The target was a phage protein, or possibly one domain of it, with this sequence: MKYYHVTPVKNMVAIQKDGLKPETFLAENIELARAFAVLYGWSPYALFEVNISSNAVVISDDHNEEYFKALLKTDSAKCYMTFNDIAKENLTLLGVWEFDRP

Its binding site combined helices, strand residues and loops. The binder was a 125-residue nanobody, numbered here sequentially rather than by an antibody scheme, and it began as: QVQLQESGGGLVQAGGSLRLSCAASGRTSSLRDMGWFRQAPGKEREFVAAIVLLIGNTKYVDSVKGRFTISRDNSKNTVYLEMNSLKPEDTAVYYCGAAEVAPEFDYRPSDYDYWGQGTQVTVSS

Backbone model:
């Protein structure tokens, strides 16, 4: 399964070297991941694609799914997390982006 | 520029309650996180609680979980810290901080861009 993680750019090199820690939030799609970066003010942000088994994740309700469904005008805004580290071999850096702040 | 104004501190007996307020003014649309820190005499300023302003997600230091509640009123650009079951160990100057970049994992004073003047909370035994 493909999942998505955003982080402030300052964390990018550490993640590329060491992977992701347990309990890291994973978004079900890129648009949701980018919404987190905007809401947290993470610009520039790094976007990672995470390729792991769906058996390695659990659904997280901590992100307030209904808020994101309304924000993104979509039927689903699921987030997940793992119990274990995610090895760097399962990560693909998709890019680094900026957005204007208000 | 962002200005933060704390209020609500005071003297209270152990087991009592206080509600702190922090009103933000100025260029507040750039803010993403507001939080409370505290500093007891001879100690470093330590994290207490924070809230992500746009979505309301919260974080607390373990020692206040279940006793303190952070909340927001975005229409007033204000965050609140409701403190219940106060202990003498909670005695400190409480500072409001605001950040344009919300912390991800660690909540350090250096992550906050703007600070209020502080409000004294004293819990007598």
């Amino acid at each position: 399964m493909k999942y998505y993680h955003v982080t402030p750019v300052k964390n990018m090199v550490a993640i590329q070297k060491d992977g992701l820690k347990p309990e890291t939030f994973l978004a079900e799609n890129i648009e949701l991941a980018r919404a987190f970066a905007v809401l947290y003010g993470w610009s520039p942000y790094a976007l990672f694609e995470v390729n792991i088994s769906s058996n390695a994740v659990v659904i997280s309700d901590d992100h307030n799914e209904e808020y994101f469904k309304a924000l993104l005008k979509t039927d689903s805004a699921k987030c997940y997390m793992t119990f274990n580290d995610i090895a760097k071999e399962n990560l693909t850096l998709l890019g680094v982006w900026e957005f204007d702040r208000p | 520029q962002v200005q933060l104004q704390e209020s609500g501190g005071g003297l209270v007996q152990a087991g009592g309650s206080l509600r702190l307020s922090c009103a933000a003014s100025g260029r507040t649309s750039s803010l993403r996180d507001m939080g409370w820190f505290r500093q007891a005499p001879g100690k470093e300023r330590e994290f207490v609680a924070a809230i992500v302003l746009l979505i309301g997600n919260t974080k607390y230091v373990d020692s206040v979980k279940g006793r303190f509640t952070i909340s927001r009123d975005n229409s007033k650009n204000t965050v609140y810290l409701e403190m219940n079951s106060l202990k003498p160990e909670d005695t400190a100057v409480y500072y409001c901080g605001a950040a344009e970049v919300a912390p991800e994992f660690d909540y350090r004073p250096s992550d906050y861009d703007y600070w209020g003047q502080g409000t004294q909370v004293t819990v007598s035994s």

Initially, binder R32 in CDR1 rested against target Y40 and G41, while CDR2 met the target's helical residues L39, Y40, Y67 and F68. CDR3 reached target T7, P8, N11 and Y40 to W42. All structures and binding outcomes were computed, and no affinity measurement supports them. Each design was compared with the parent, the best sequence up to that point.

## Design 1: S29P

S29P in CDR1 left predicted binding essentially unchanged. Serine and proline alike only grazed target P102, suggesting that this position contributed little. The swap was not retained.

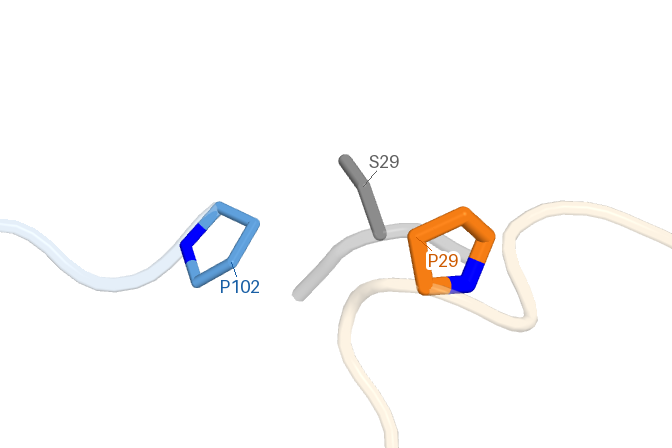
Binder swap S29P near target P102, with the old side chain gray, the new one orange and target residues blue. In every panel, a dashed line is a polar contact in that particular model; the text follows the consensus of the predictions, so the two can differ.

## Design 2: L54S and A102S

Predicted binding was reduced by L54S with A102S. In the parent, binder L54 had packed on target L39, while binder A102 lay against target Y40 and hydrogen-bonded through its backbone to Y40 and W42. Two serines may have suited these nonpolar contacts poorly, but no reliable pose emerged to show this.

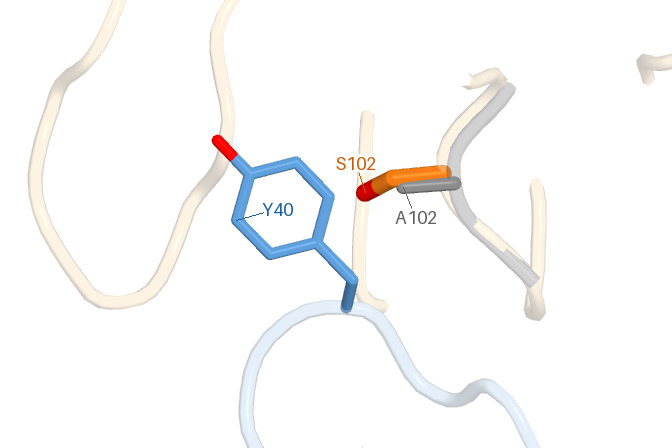
Binder swap A102S beside target Y40.

## Design 3: A102V and P103K

The CDR3 pair A102V and P103K was predicted to be strongly deleterious. The binder could not be placed with confidence. Branched valine may have crowded target Y40, or losing the proline, which only brushed target Y40 and W42, may have loosened the loop.

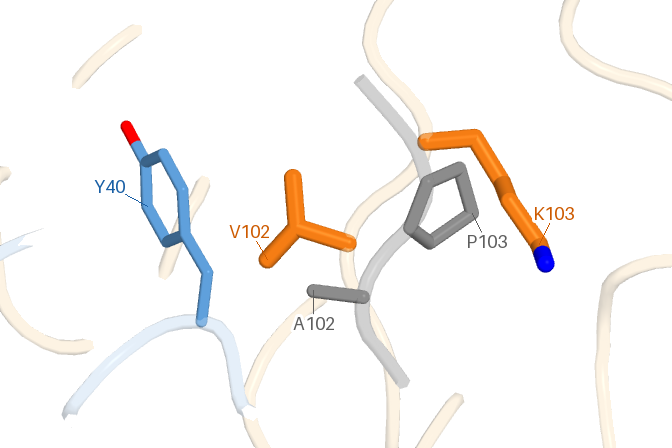
Binder swaps A102V and P103K beside target Y40.

## Design 4: N57I and P103L

Combining N57I and P103L reduced predicted binding. Isoleucine could not reproduce the side-chain hydrogen bond from binder N57 to target Y40, and leucine removed a constraint on CDR3. Either could have mattered, and the pose was uncertain.

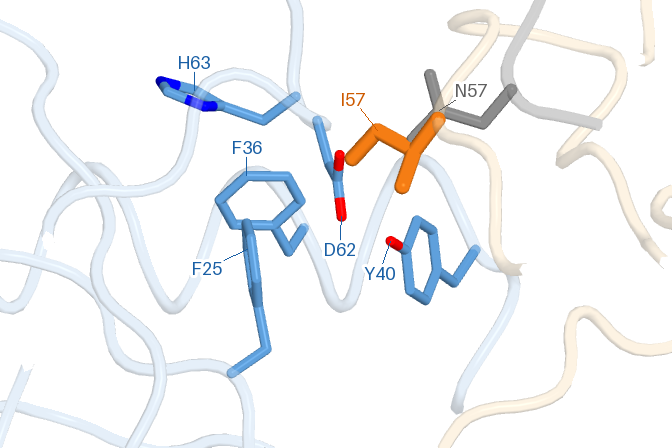
Binder swap N57I among target F36, Y40, D62 and H63.

## Design 5: A102P

A102P alone was predicted to be deleterious. No dependable pose was found. Proline lacks an amide hydrogen and restricts the backbone, so it plausibly disturbed alanine's main-chain bonding to target Y40 and W42.

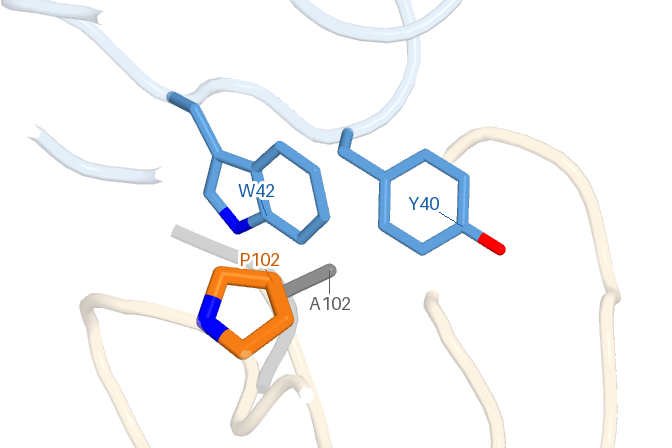
Binder swap A102P beside target Y40 and W42.

## Design 6: D33N and N57G

With D33N and N57G, predicted binding fell. Binder D33 had made no steady target contact, whereas N57 had bonded to target Y40. Losing that bond was the more obvious explanation, although the swaps were not separated and the complex was poorly defined.

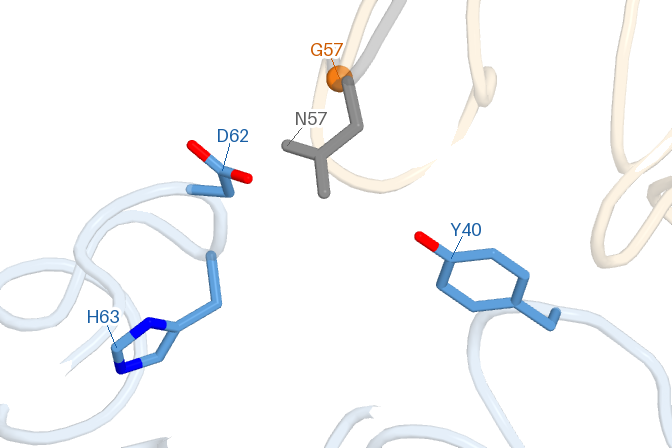
Binder swap N57G near target Y40, D62 and H63.

## Design 7: D111N

The CDR3 swap D111N reduced predicted binding. The aspartate had sat just within reach of target K10, so neutralizing it may have removed a favorable attraction. With no trustworthy pose, so faint a contact explained little.

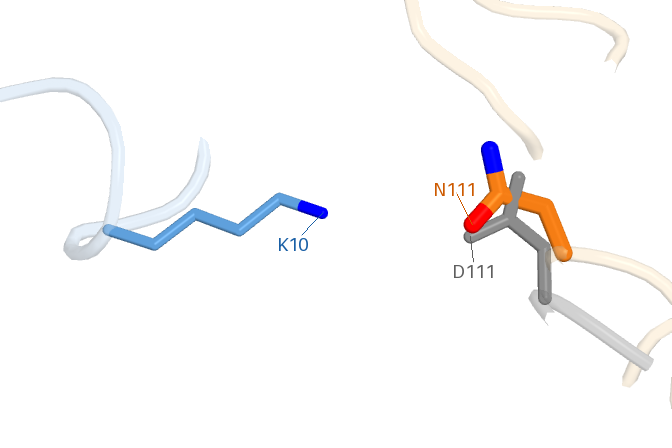
Binder swap D111N near target K10.

## Design 8: R32V and I55F

R32V together with I55F was predicted to be deleterious. The binding geometry was unresolved. Valine may have been too short to replace arginine against target Y40 and G41, and phenylalanine too bulky for isoleucine's place among target L39, Y67 and F68.

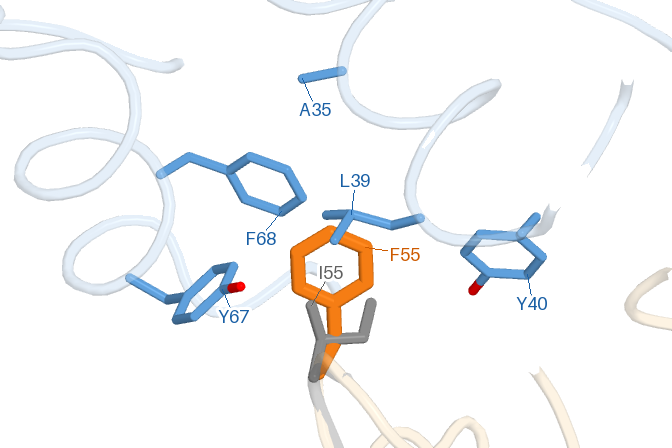
Binder swap I55F, overlaid on the parent's pose, among target L39, Y40, Y67 and F68.

## Design 9: S29L and E104Q

Predicted binding was improved by S29L with E104Q. Binder Q104 kept glutamate's hydrogen bonds to target T7 and N11 and its packing on P8 and W42, adding packing on T7 and a bond to the V6 backbone. An amide can donate hydrogen bonds as well as accept them, which may have suited this pocket. Binder L29 remained peripheral, though its share was not isolated, and binder I55 lost contact with target L39. Both swaps were carried forward.

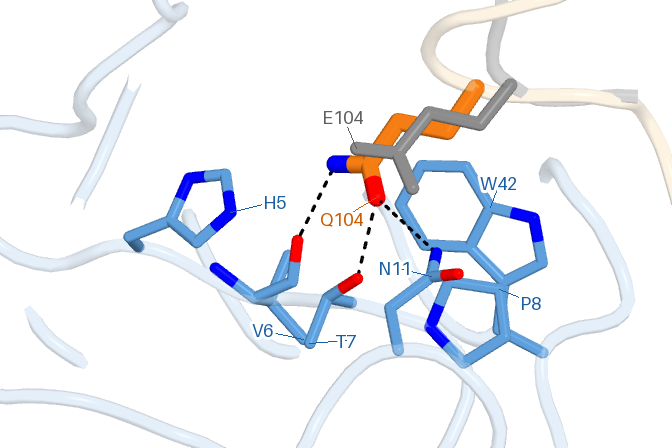
Binder swap E104Q among target V6, T7, P8, N11 and W42.

## Design 10: R32Q and L54P

R32Q and L54P sharply reduced predicted binding. No credible pose remained. Glutamine shortened and neutralized the side chain lying on target Y40 and G41, while proline may have distorted CDR2 beside target L39.

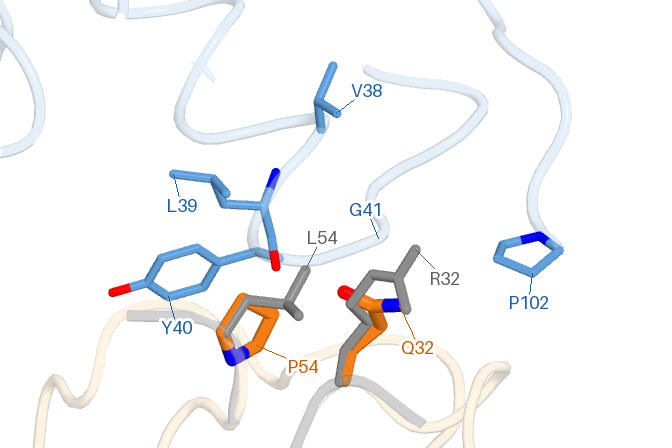
Binder swaps R32Q and L54P, overlaid on the parent's pose, near target L39, Y40 and G41.

## Design 11: I55P and Q104Y

The pair I55P and Q104Y was predicted to be beneficial. Binder Y104 gave up glutamine's hydrogen bonds for one to target H5 and packed on H5, T7, P8, N11 and W42, apparently filling the pocket more fully. Binder P55 kept contact with target Y67 and F68 and added N64.

Elsewhere, binder R32 bonded to the target L39 backbone, and binder N57 and F105 gained packing on target H63 and K21, respectively. Binder L54 lost its packing on target L39, and binder D111 a salt bridge to target K10. This design became the parent.

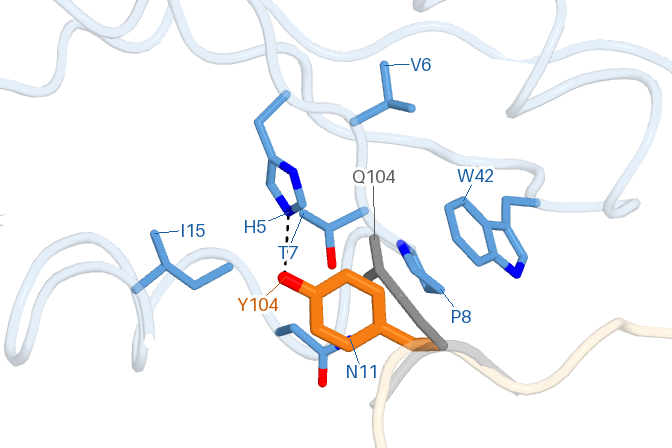
Binder swap Q104Y among target H5, T7, P8, N11 and W42.

## Design 12: L54V and Y104H

Predicted binding dropped steeply with L54V and Y104H. Binder H104 bonded to target T7 but no longer contacted H5 or N11, and binder F105 left target K21. Binder V54 packed on target L39 and Y67, which leucine had scarcely reached. The smaller ring may have underfilled its pocket, though valine could also have contributed.

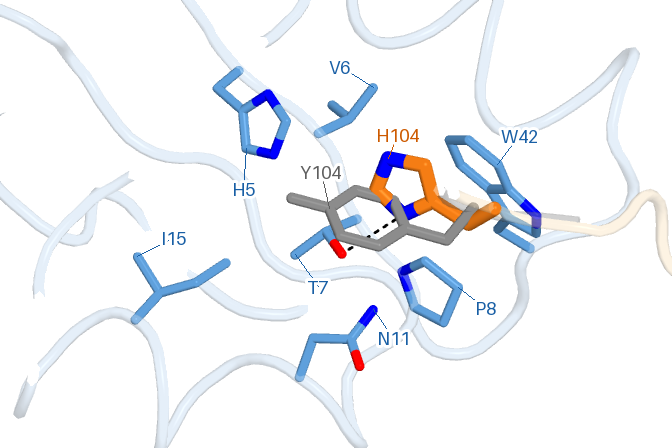
Binder swap Y104H among target H5, T7, P8, N11 and W42.

## Design 13: L54G

L54G greatly improved predicted binding. Glycine itself only skimmed target Y67, but its neighbors gained. Binder P55 picked up packing on target L39 while losing it on N64, and binder N57 formed hydrogen bonds to target H63 and the N64 backbone. Removing the side chain probably gave CDR2 the room or flexibility to settle against the target. The swap was kept.

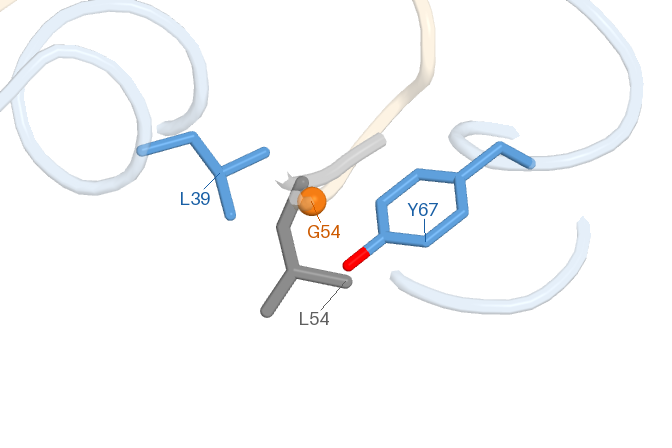
Binder swap L54G beside target L39 and Y67.

## Design 14: Y104E

Restoring glutamate through Y104E was predicted to be strongly deleterious. It bonded to target T7 and N11 but lost tyrosine's contacts with H5 and P8. Binder N57, T58 and F105 also lost interactions with target H63, D62 and K21, respectively. The tyrosine thus appeared to steady the wider interface.

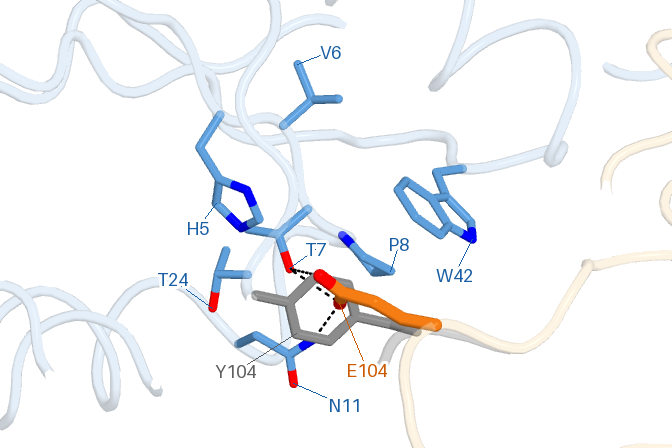
Binder swap Y104E among target H5, T7, P8, N11 and W42.

## Design 15: V52L and P55E

V52L with P55E caused a large reduction in predicted binding. The model offered no secure placement. Leucine enlarged a side chain already against target Y40, and glutamate brought charge to the hydrophobic patch of target L39, Y67 and F68. Either was a plausible cause.

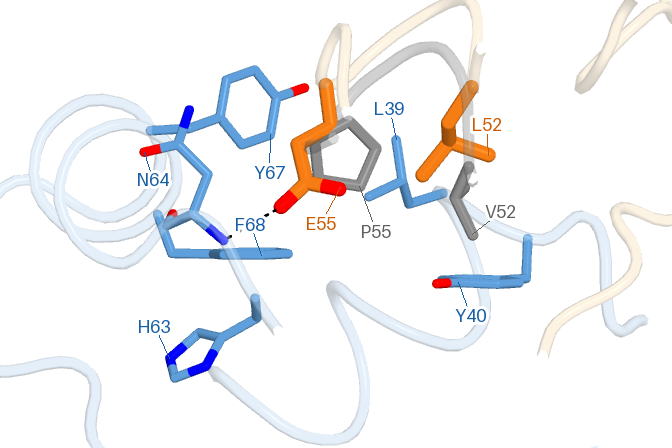
Binder swaps V52L and P55E near target L39, Y40, Y67 and F68.

## Design 16: R32L

On its own, R32L greatly reduced predicted binding. The pose became unreliable. Hydrophobic bulk apparently could not replace arginine against target Y40 and G41, suggesting that its reach or charged tip mattered.

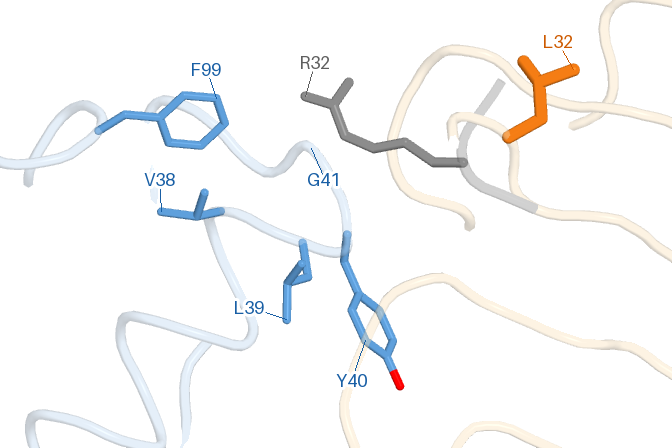
Binder swap R32L, overlaid on the parent's pose, near target L39, Y40 and G41.

## Design 17: Y104F and F105L

Y104F and F105L were together predicted to be highly deleterious. Binder F104 preserved tyrosine's packing but, lacking the hydroxyl, lost the bond to target H5. Binder L105 failed to hold phenylalanine's contact with target K21, and binder N57 lost its bond to target H63. The hydroxyl, the second ring or both may have been important.

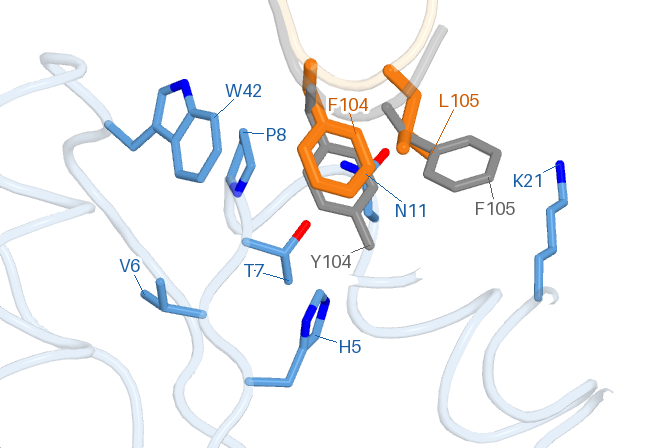
Binder swaps Y104F and F105L near target H5, P8, K21 and W42.

## Design 18: L29S and G54Q

Predicted binding was much reduced by L29S with G54Q. Neither residue at binder position 29 steadily touched the target. Binder Q54 packed on target L39, but binder P55 lost that contact and its backbone bond to target N64, and binder N57 lost its bond to target H63. A side chain at 54 seemed to undo the fit that glycine had allowed.

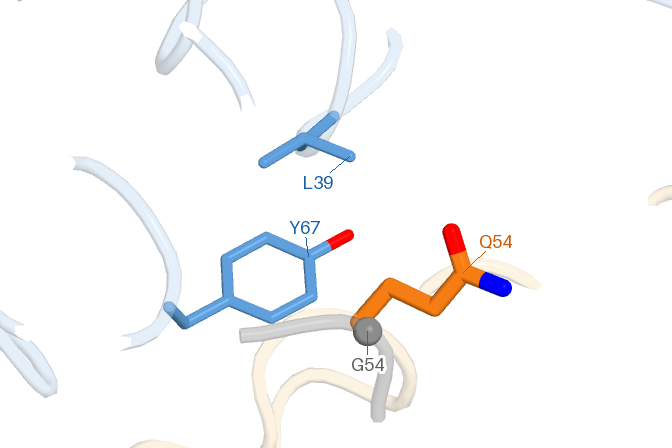
Binder swap G54Q beside target L39 and Y67.

## Design 19: R32S and F105E

R32S combined with F105E lowered predicted binding substantially. No convincing pose was obtained. Serine probably could not cover target Y40 and G41 as arginine had, and glutamate replaced the ring on target K21. Any attraction to that lysine was apparently insufficient to compensate.

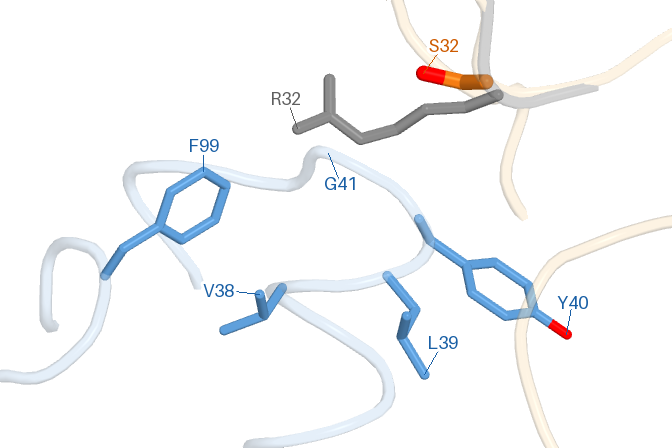
Binder swap R32S, overlaid on the parent's pose, near target L39, Y40 and G41.

## What the predictions favored

Design 13 was the best overall, differing from the start by S29L, L54G, I55P and E104Y. Its predicted binding was greatly improved, and its interface was modelled with confidence. Its sequence was: QVQLQESGGGLVQAGGSLRLSCAASGRTLSLRDMGWFRQAPGKEREFVAAIVLGPGNTKYVDSVKGRFTISRDNSKNTVYLEMNSLKPEDTAVYYCGAAEVAPYFDYRPSDYDYWGQGTQVTVSS

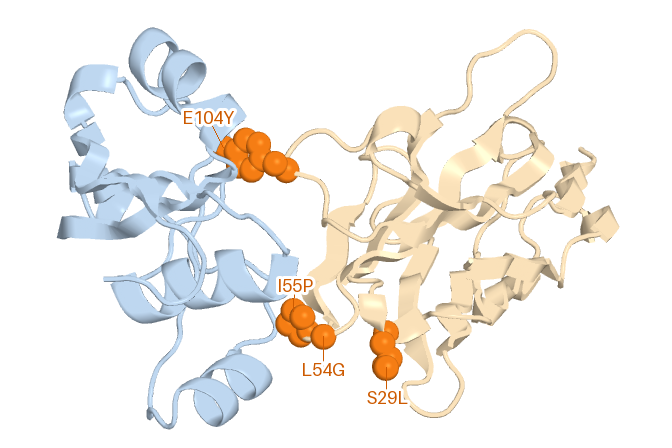
The whole final complex, with the target pale blue, the binder pale orange and side chains differing from the start as orange spheres.

In CDR3, the predictions favored tyrosine at binder position 104, with its ring against target P8 and W42 and a hydrogen bond to H5. Binder F105 and D106 met target K21 through packing and a salt bridge, and a small alanine at binder 102 accommodated backbone bonds to target Y40 and W42. Target Y40 was also held by binder R32, V52 and N57.

In CDR2, the preferred arrangement was glycine at 54, a compact nonpolar proline at 55 against target L39, Y67 and F68, and a polar asparagine at 57 bonding to target Y40, H63 and N64. Binder T58 added a backbone bond to target D62.

The predictions argued against replacing binder R32, putting proline at 102, neutralizing D111, or giving up G54 or Y104. More tentatively, because the swaps came in pairs, they disfavored enlarging 52 or 102, placing charge or an aromatic ring at 55, and replacing N57, P103 or F105.